The nanobody covered a largely helical, acidic patch on integration host factor subunit beta from Sutterella, together with the loops at either end of it. Every effect on binding described here, like every structure, was computed rather than measured.

Target sequence: MSDTTECRMVTGGEIADELSDAFPDIPTSKARDAFRTILHAMQNALIRGDRIEIRGFGSFAPRYRQGGMRRNPRSGEKVYAPARWVVIFRAGKDLREAIDARTERKA

Starting nanobody, numbered sequentially rather than by an antibody scheme: QVQLVESGGGLVQAGDSLRLSCAASGLTISRYVMGWFRQAPGREREFVASITRLGYPTYGTDSVKGRFAISRDNAKNTMYLQMNSLKPEDTAVYYCAAREAGRKGEPYQYWGQGTQVTVSS

Modelled complex:
């Protein structure tokens, strides 16, 4: 899908570096702390059961997934998957359109 | 040995567009913050634009931001500057430059030879 000339996985460290590289007057340690603060705020909201809305990007929401029997696709054996909380990300319209525009761009 | 080679400069009329390229060898641009600078005769070199490893652009002035677009193609090891709606005050030698990502406060370590852009009225 995307080309493989550099690492396809983006790490949290690389994202923090983006902050300090884009804003060179901010010390690197402050950029890391700011990123960690954002993640901590998002984590705390989700733990409380809150929905996160980020305009132009998307939403994160905890969702309770019911327990039930599910078929193991490899063996065909039915196994019980217990109920649990999961976090669902839904991309916003602007993000979806930006991603699609990349694939429709002419050579 | 590291080389940055600019191309795409030339003589154009006001309102025209140009695309500058910066081809790198001896370094892998995916590890670098890439930048464009320009210098007009009798003036100090000024920052035009930079782009982070993941593609976040920064522009030197609002006038440049609305008319110029920096981009990078890591697969081709090349950075670009699309210059639209060119004005006589954009006349300068344009330089590409590279600095290591994640090492703030470091000056740009590598520089190209420059390419002349001349915009006549």
């Amino acid at each position: 899908m995307s080309d493989t000339t550099e690492c396809r996985m983006v790490t949290g460290g690389e994202i923090a570096d983006e902050l300090s590289d884009a804003f060179p007057d901010i010390p690197t340690s402050k950029a890391r702390d700011a990123f960690r603060t954002i993640l901590h705020a998002m984590q705390n909201a989700l733990i409380r059961g809150d929905r996160i809305e980020i305009r132009g990007f998307g939403s994160f929401a905890p969702r309770y997934r019911q327990g039930g029997m599910r078929r193991n696709p490899r063996s065909g054996e039915k196994v019980y998957a217990p109920a649990r909380w999961v976090v669902i990300f839904r991309a916003g319209k602007d993000l979806r359109e930006a991603i699609d525009a990349r694939t429709e761009r002419k050579a | 040995q590291v080389q940055l080679v600019e191309s795409g400069g030339g003589l154009v009329q006001a309102g025209d567009s140009l695309r500058l390229s910066c081809a790198a060898s001896g370094l892998t641009i995916s590890r670098y913050v890439m930048g464009w600078f320009r210098q007009a005769p009798g003036r100090e070199r000024e920052f035009v634009a930079s782009i982070t490893r993941l593609g976040y652009p920064t522009y030197g002035t609002d006038s440049v931001k609305g008319r110029f677009a920096i981009s990078r193609d890591n697969a081709k090891n090349t950075m670009y500057l699309q210059m639209n709606s060119l004005k006589p005050e954009d006349t300068a030698v344009y330089y590409c430059a590279a600095r290591e990502a994640g090492r703030k406060g470091e000056p740009y370590q590598y520089w190209g030879q420059g390419t002349q852009v001349t915009v006549s009225s």

The target's helix presented Glu14, Glu18, Asp21 and Ala22, flanked by Val10 and Pro24. The nanobody's CDR2 lay over Glu18, while CDR1 and CDR3 converged on Asp21. Each mutant was made from the best nanobody so far, the incumbent, and compared with it.

The first mutant changed serine 30 to asparagine and valine 33 to lysine in CDR1, and leucine 54 to arginine in CDR2. Ser30 had grazed target Glu6, Val33 had rested on target Asp21, and Leu54 on target Val10 and Glu18. Predicted binding fell sharply, with no reliable pose. Despite the acidic surface, long charged side chains may have fitted poorly where nonpolar ones had packed.

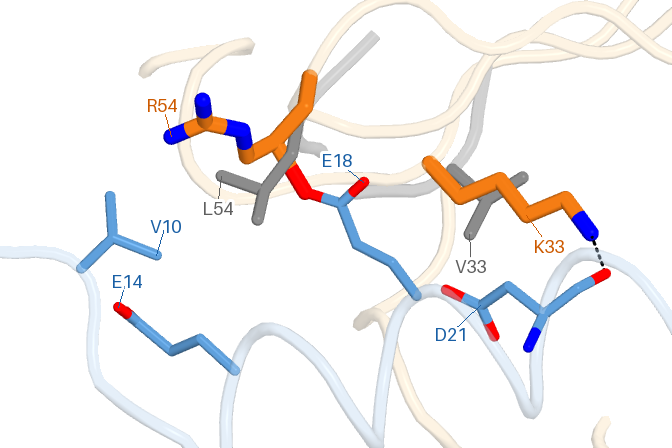
Leucine 54 to arginine and valine 33 to lysine near target Val10, Glu18 and Asp21, with old side chains gray, new ones orange and target residues blue. Only one of the repeated predictions is pictured each time, with dashes for its possible hydrogen bonds; the text goes by what most predictions agree on, which may be fewer bonds.

Next came threonine 52 to serine, leucine 54 to phenylalanine, glycine 102 to arginine and lysine 104 to isoleucine. Thr52 had hydrogen-bonded to target Glu18 beside Leu54; in CDR3, Gly102's backbone had bonded to target Asp21, and Lys104 to the backbone of target Pro24. This variant's modelled binding was far weaker than the incumbent's, and its placement uncertain. Isoleucine lacks lysine's hydrogen-bonding amine, one possible cause among several.

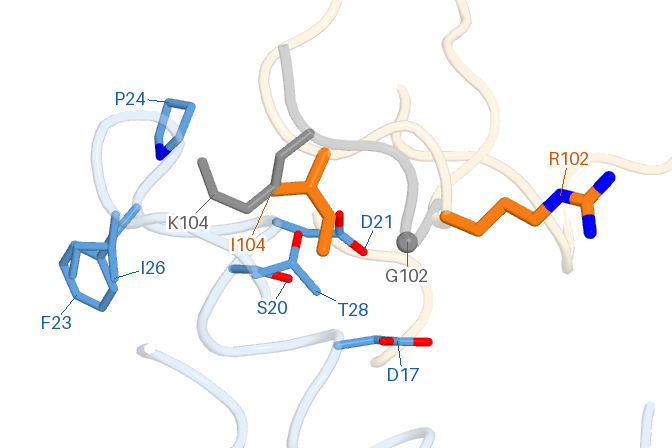
Lysine 104 to isoleucine and glycine 102 to arginine, overlaid on the incumbent's pose near target Asp21 and Pro24.

Threonine 52 to lysine and arginine 53 to asparagine altered adjacent CDR2 residues. Thr52 had nestled against target Glu18, Asp21 and Ala22, and Arg53 had formed a salt bridge with target Glu14. Carrying both, the modelled complex appeared far less stable. No dependable pose emerged, perhaps because lysine was too long for threonine's niche.

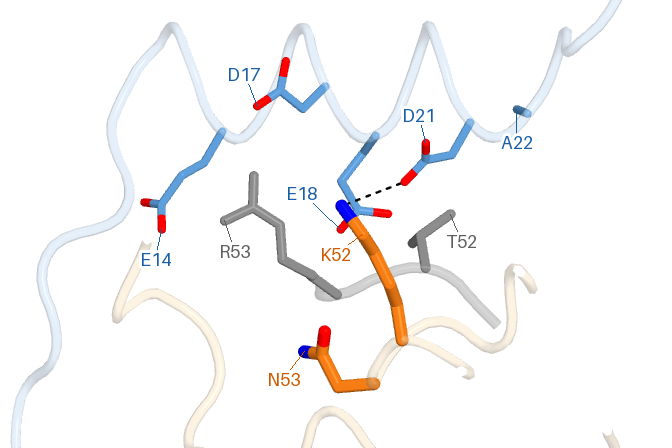
Threonine 52 to lysine and arginine 53 to asparagine near target Glu14, Glu18 and Ala22.

Threonine 52 to methionine, leucine 54 to aspartate and lysine 104 to leucine replaced residues touching target Glu18, Val10 and Pro24. For predicted binding, the combination was very harmful. The nanobody found no settled position. Aspartate would have brought negative charge beside target Glu18, and the other mutations removed hydrogen-bonding groups.

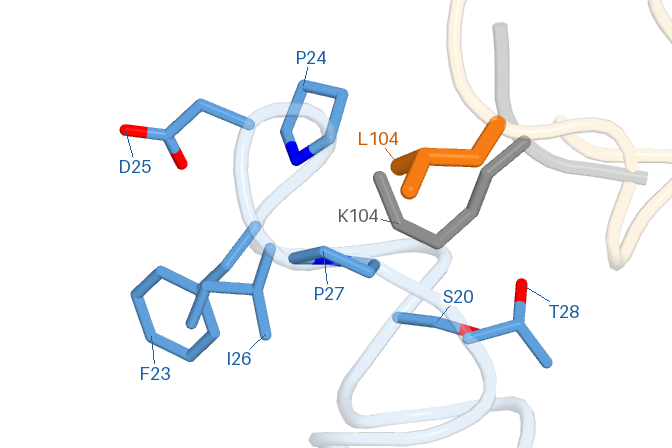
Lysine 104 to leucine, overlaid on the incumbent's pose near target Phe23, Pro24 and Ile26.

Valine 33 to isoleucine and leucine 54 to isoleucine kept nonpolar side chains against target Asp21 and target Val10 and Glu18, respectively. Computed binding dropped steeply, leaving no trustworthy pose. Such modest substitutions suggested that shape mattered at one or both sites, since isoleucine is larger than valine and branches closer to the backbone than leucine.

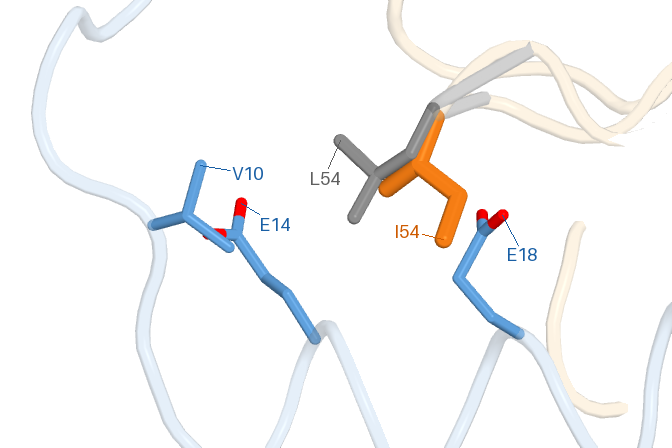
Leucine 54 to isoleucine, overlaid on the incumbent's pose near target Val10, Glu14 and Glu18.

Leucine 54 to isoleucine was then combined with serine 30 to glycine, near target Glu6, and glycine 102 to alanine, at the backbone bond to target Asp21. This mutant was predicted to bind much more weakly than the incumbent and could not be placed reliably. Suspicion fell again on Ile54, although a methyl group at 102 could also have crowded the interface.

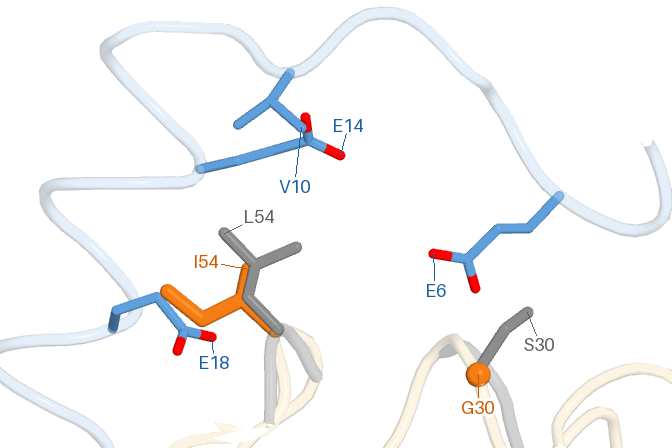
Leucine 54 to isoleucine and serine 30 to glycine, overlaid on the incumbent's pose near target Glu6, Val10 and Glu18.

Another mutant combined serine 30 to aspartate, arginine 53 to alanine and threonine 58 to valine. Ser30 and Thr58 had only brushed target Glu6 and Ala22, whereas Arg53 had paired with target Glu14. With these mutations the computed complex appeared more stable, and the mutant became the incumbent.

Ala53 gave up the salt bridge but kept a backbone hydrogen bond to target Glu18. Val58 packed against target Ala22 and Pro24, plausibly a better nonpolar match than threonine, and Asp30 lightly touched target Arg8. Elsewhere, the nanobody's Lys104 gained hydrogen bonds to target Ser20, its Arg31 approached the like-charged target Arg8, and its Arg99 lost a bond to the backbone of target Asp21. No single mutation could be credited.

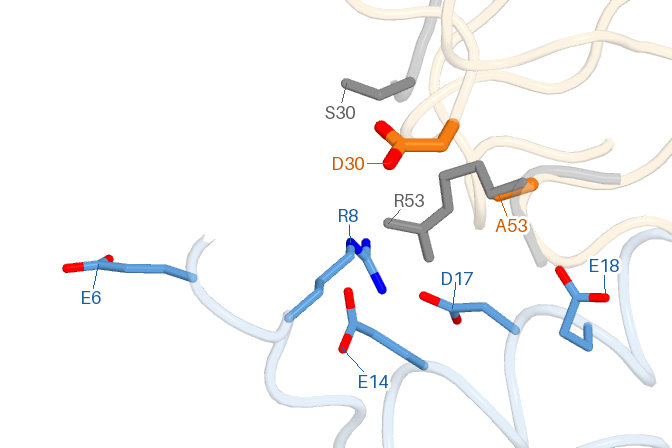
Arginine 53 to alanine and serine 30 to aspartate near target Arg8, Glu14 and Glu18.

In CDR3, arginine 99 to glutamate, arginine 103 to phenylalanine and lysine 104 to serine followed. Arg99 had formed a salt bridge with target Asp21, which Arg103 skimmed, and Lys104 had bonded to the backbone of target Ser20, Phe23 and Ile26. For modelled binding, this was severely damaging, and no credible pose remained. Glutamate probably repelled target Asp21, while serine lacked lysine's reach.

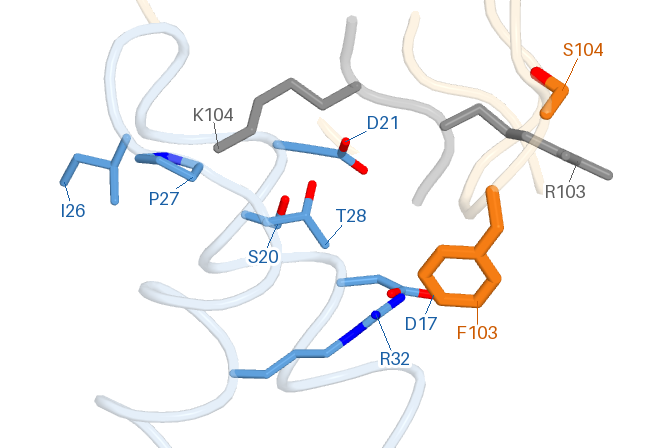
Lysine 104 to serine and arginine 103 to phenylalanine, overlaid on the incumbent's pose near target Ser20, Asp21 and Ile26.

Glycine 105 to glutamate and tyrosine 108 to tryptophan changed CDR3 residues with no steady target contact. Predicted binding went up, and both were carried forward. Glu105 hydrogen-bonded to the side chain and backbone of target Thr28, while Trp108 stayed clear and the nanobody's Lys104 stopped packing on target Pro24. Extending the interface to Thr28 was the likelier explanation, though neither mutation was tested alone.

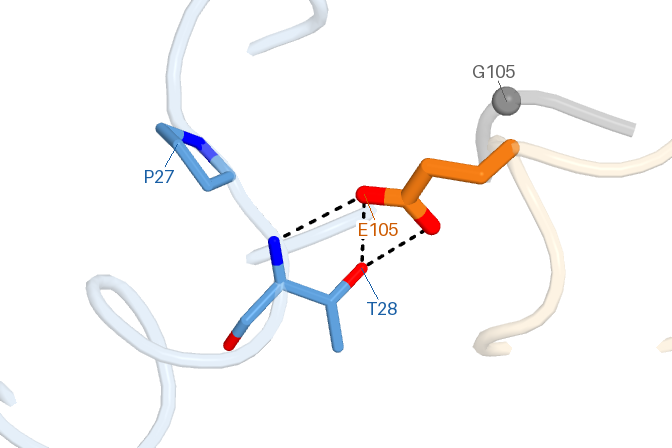
Glycine 105 to glutamate beside target Pro27 and Thr28.

The next mutant carried glutamate 100 to proline, alanine 101 to serine, glutamate 105 to aspartate and proline 107 to glycine. Of these, only Glu105, bonded to target Thr28, and Ala101, grazing target Asp17 and Asp21, had reached the target. Its expected binding was on par with that of the incumbent, which stayed. Ser101 bonded to target Asp21, possibly offsetting the shorter Asp105's loss of Thr28 and a lost salt bridge between nanobody Arg31 and target Glu14.

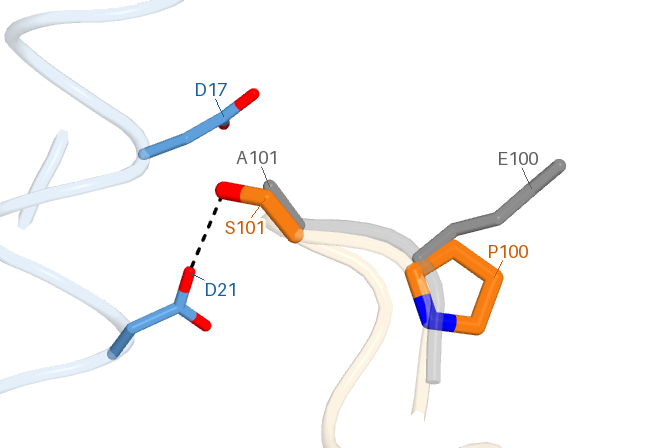
Alanine 101 to serine and glutamate 100 to proline near target Asp17 and Asp21.

Glutamate 100 to proline was also paired with arginine 103 to serine. Glu100 had made no lasting contact, and Arg103 only a glancing one with target Asp21. The modelled complex appeared about as stable as the incumbent, and neither mutation was kept. Contacts were essentially unchanged, suggesting that neither side chain carried the interface.

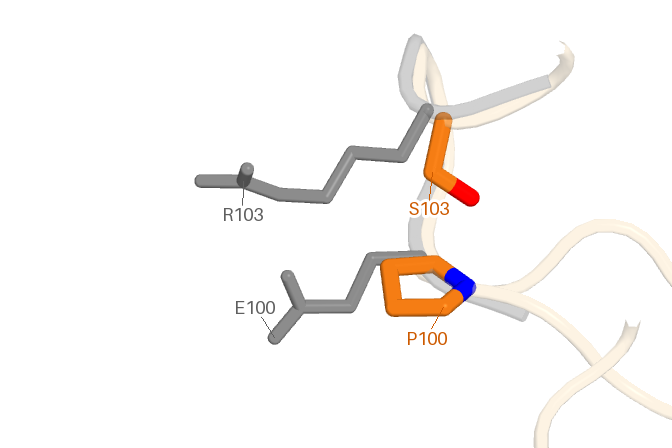
Arginine 103 to serine and glutamate 100 to proline, with no target residue close enough to be drawn.

Valine 33 to isoleucine, arginine 99 to lysine and glycine 102 to serine all surrounded target Asp21, which the old residues had held by packing, a salt bridge and a backbone hydrogen bond, respectively. The effect on predicted binding was strongly harmful, with no convincing pose. Preserving the positive charge was not enough, so this site probably demanded precise geometry.

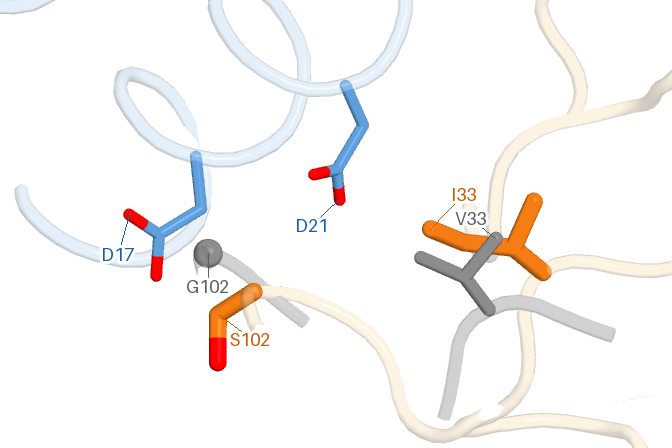
Glycine 102 to serine and valine 33 to isoleucine near target Asp17 and Asp21.

Aspartate 30 to serine, glycine 55 to alanine, arginine 99 to valine and alanine 101 to threonine came next. In the incumbent, Asp30 and Arg99 had formed salt bridges with target Arg8 and Asp21, while Gly55 and Ala101 had just brushed the helix. Computed binding went down. Both bridges vanished, as did packing between nanobody Leu54 and target Val10. A new hydrogen bond from Thr101 to target Asp21 apparently could not compensate.

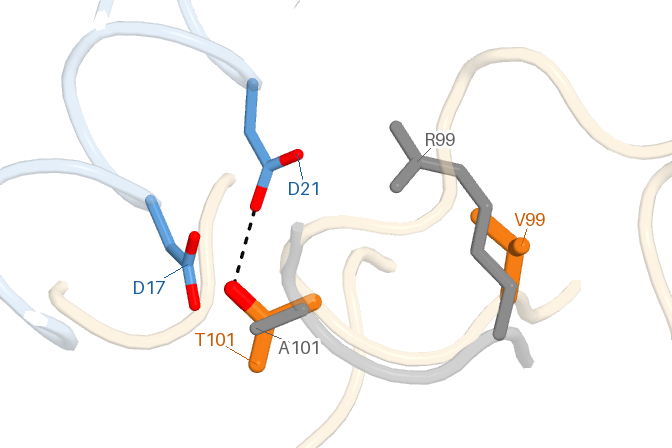
Alanine 101 to threonine and arginine 99 to valine near target Asp17 and Asp21.

Threonine 52 to phenylalanine and glycine 102 to alanine enlarged small residues that had hydrogen-bonded to target Glu18 and Asp21, respectively. This variant's predicted binding was far below the incumbent's, and its pose was unresolved. The ring offered no hydroxyl and probably overfilled the space, although Ala102 may have shared the blame.

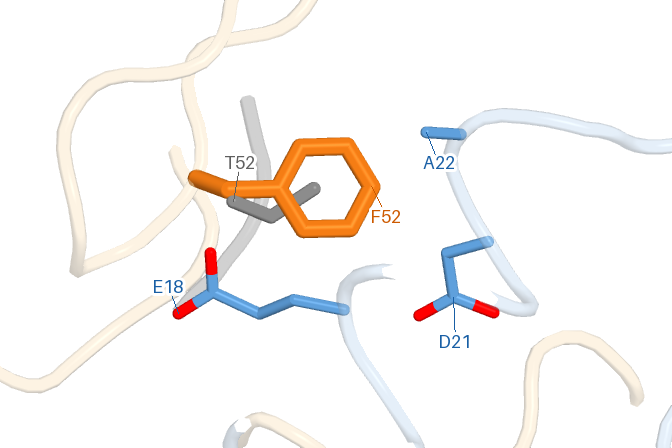
Threonine 52 to phenylalanine near target Glu18, Asp21 and Ala22.

Arginine 31 to lysine, leucine 54 to histidine, lysine 104 to serine and glutamate 105 to isoleucine spanned the interface. The old residues had engaged target Glu14, Val10, the backbone around Phe23, and Thr28, respectively. Carrying these mutations, the computed complex appeared much less stable and had no well-defined pose. Ser104 and Ile105 would likely have surrendered CDR3's hold on the end of the helix and beyond.

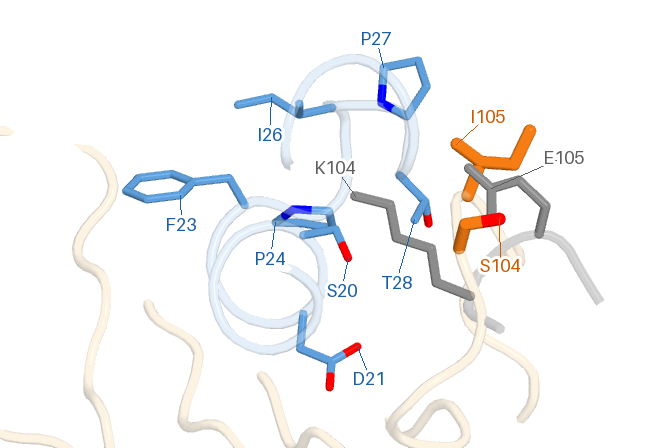
Lysine 104 to serine and glutamate 105 to isoleucine near target Ser20, Phe23, Ile26 and Thr28.

Threonine 52 to serine, tyrosine 56 to arginine and lysine 104 to arginine followed. Thr52 and Tyr56 had both leaned on target Ala22, and Lys104 had bonded to target Ser20 and the loop after it. For modelled binding, the set was harmful. Ser52 still bonded to target Glu18 but no longer packed on target Asp21 and Ala22. Arg56 retained Ala22, and Arg104 bonded to the loop's backbone while losing the side chain of target Ser20. Nanobody Val58 also lost its packing, so a looser nonpolar fit was a plausible cause.

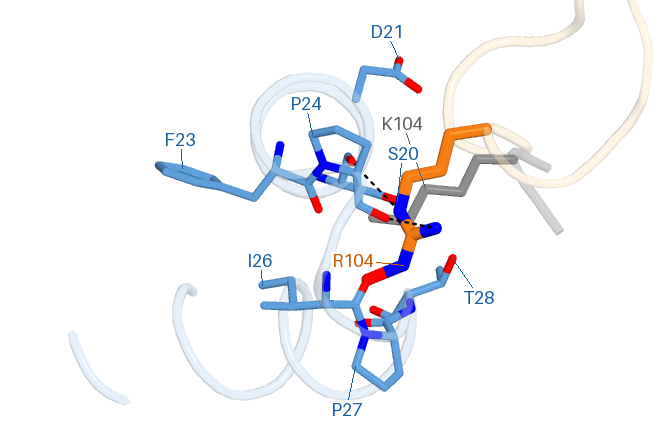
Lysine 104 to arginine near target Ser20, Phe23, Pro24 and Ile26.

Threonine 52 to asparagine and leucine 54 to alanine, both at target Glu18, were tried with alanine 101 to serine, at the edge of target Asp17 and Asp21. Predicted binding fell a long way. Asn52 bonded to the backbone of target Glu18 and Ala54 kept its own backbone bond, but both lost their packing, which probably mattered more. Ser101 gained nothing, and the nanobody's links to target Arg8 and the backbone of target Thr28 disappeared.

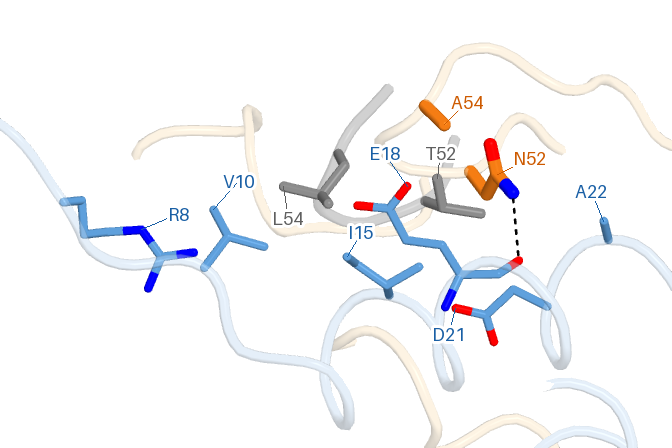
Threonine 52 to asparagine and leucine 54 to alanine near target Val10, Glu18 and Ala22.

A further mutant combined tyrosine 56 to isoleucine, arginine 103 to serine, glutamate 106 to glutamine and proline 107 to glycine. Tyr56 had packed on target Ala22, Arg103 had skimmed target Asp21, and the others had made no steady contact. Its binding was predicted to be stronger, making it the new incumbent. Ile56 only grazed target Glu18 and Ala22, and the rest added nothing, so the contacts did not explain the gain.

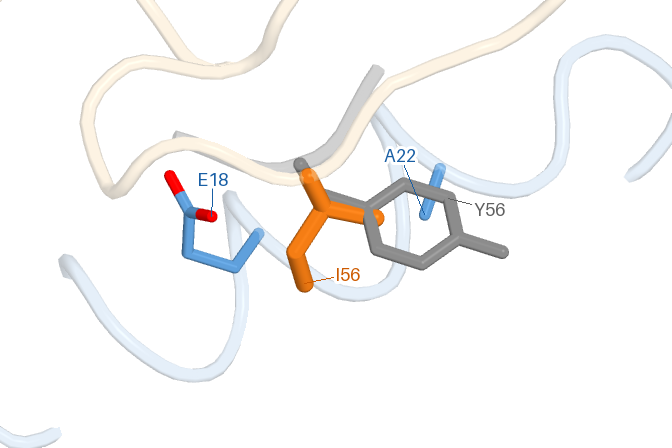
Tyrosine 56 to isoleucine near target Glu18 and Ala22.

Aspartate 30 to serine and leucine 54 to phenylalanine replaced the partners of target Arg8 and of target Val10 and Glu18, respectively. The modelled complex appeared as stable as the incumbent, which was retained. Ser30 lost the salt bridge and nanobody Arg31 stopped packing on target Arg8, but Phe54 preserved leucine's contacts. The ring therefore seemed tolerable here, and the bridge either dispensable or compensated for.

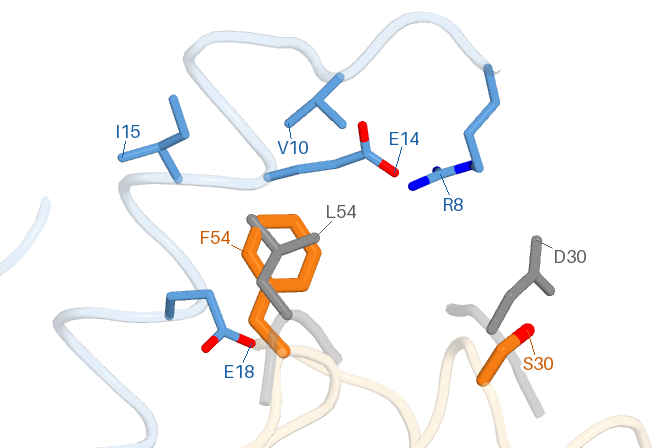
Leucine 54 to phenylalanine and aspartate 30 to serine near target Arg8, Val10 and Glu18.

The best design overall thus carried Asp30, Ala53, Ile56, Val58, Ser103, Glu105, Gln106, Gly107 and Trp108. It was predicted to bind far better than the starting nanobody, with moderate confidence in the modelled interface.

Final sequence: QVQLVESGGGLVQAGDSLRLSCAASGLTIDRYVMGWFRQAPGREREFVASITALGIPVYGTDSVKGRFAISRDNAKNTMYLQMNSLKPEDTAVYYCAAREAGSKEQGWQYWGQGTQVTVSS

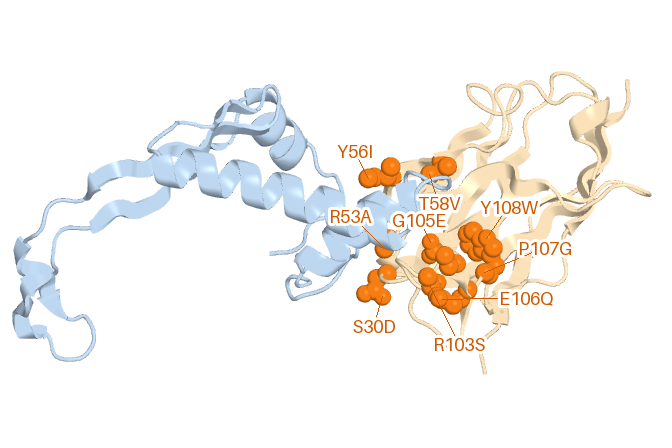
The final complex, with the target pale blue, the nanobody pale orange and side chains that differ from the start as orange spheres.

The predictions favored a close fit around target Glu18, Asp21 and Ala22. On the nanobody, that meant Thr52 for its hydroxyl and compact packing, leucine or phenylalanine at 54 against target Val10, and Val33, Arg99 and Gly102 around target Asp21. Beyond that core, they favored nonpolar Val58 on target Ala22 and Pro24, Lys104 bonding to target Ser20 and the following loop, and a glutamate at 105 long enough to reach target Thr28. Nanobody Asp30 and Arg31 paired with target Arg8 and Glu14, although these bridges seemed negotiable, and positions 53, 100, 103 and 107 tolerated change.

Because mutations came in groups, individual blame remained uncertain. Still, every mutant that replaced nanobody Val33, Thr52, Arg99, Gly102 or Lys104 was predicted to bind worse, as was every one with a charged, polar, small or beta-branched residue at 54. The predictions favored leaving that core intact, avoiding extra bulk or charge within it, and seeking gains at its edges.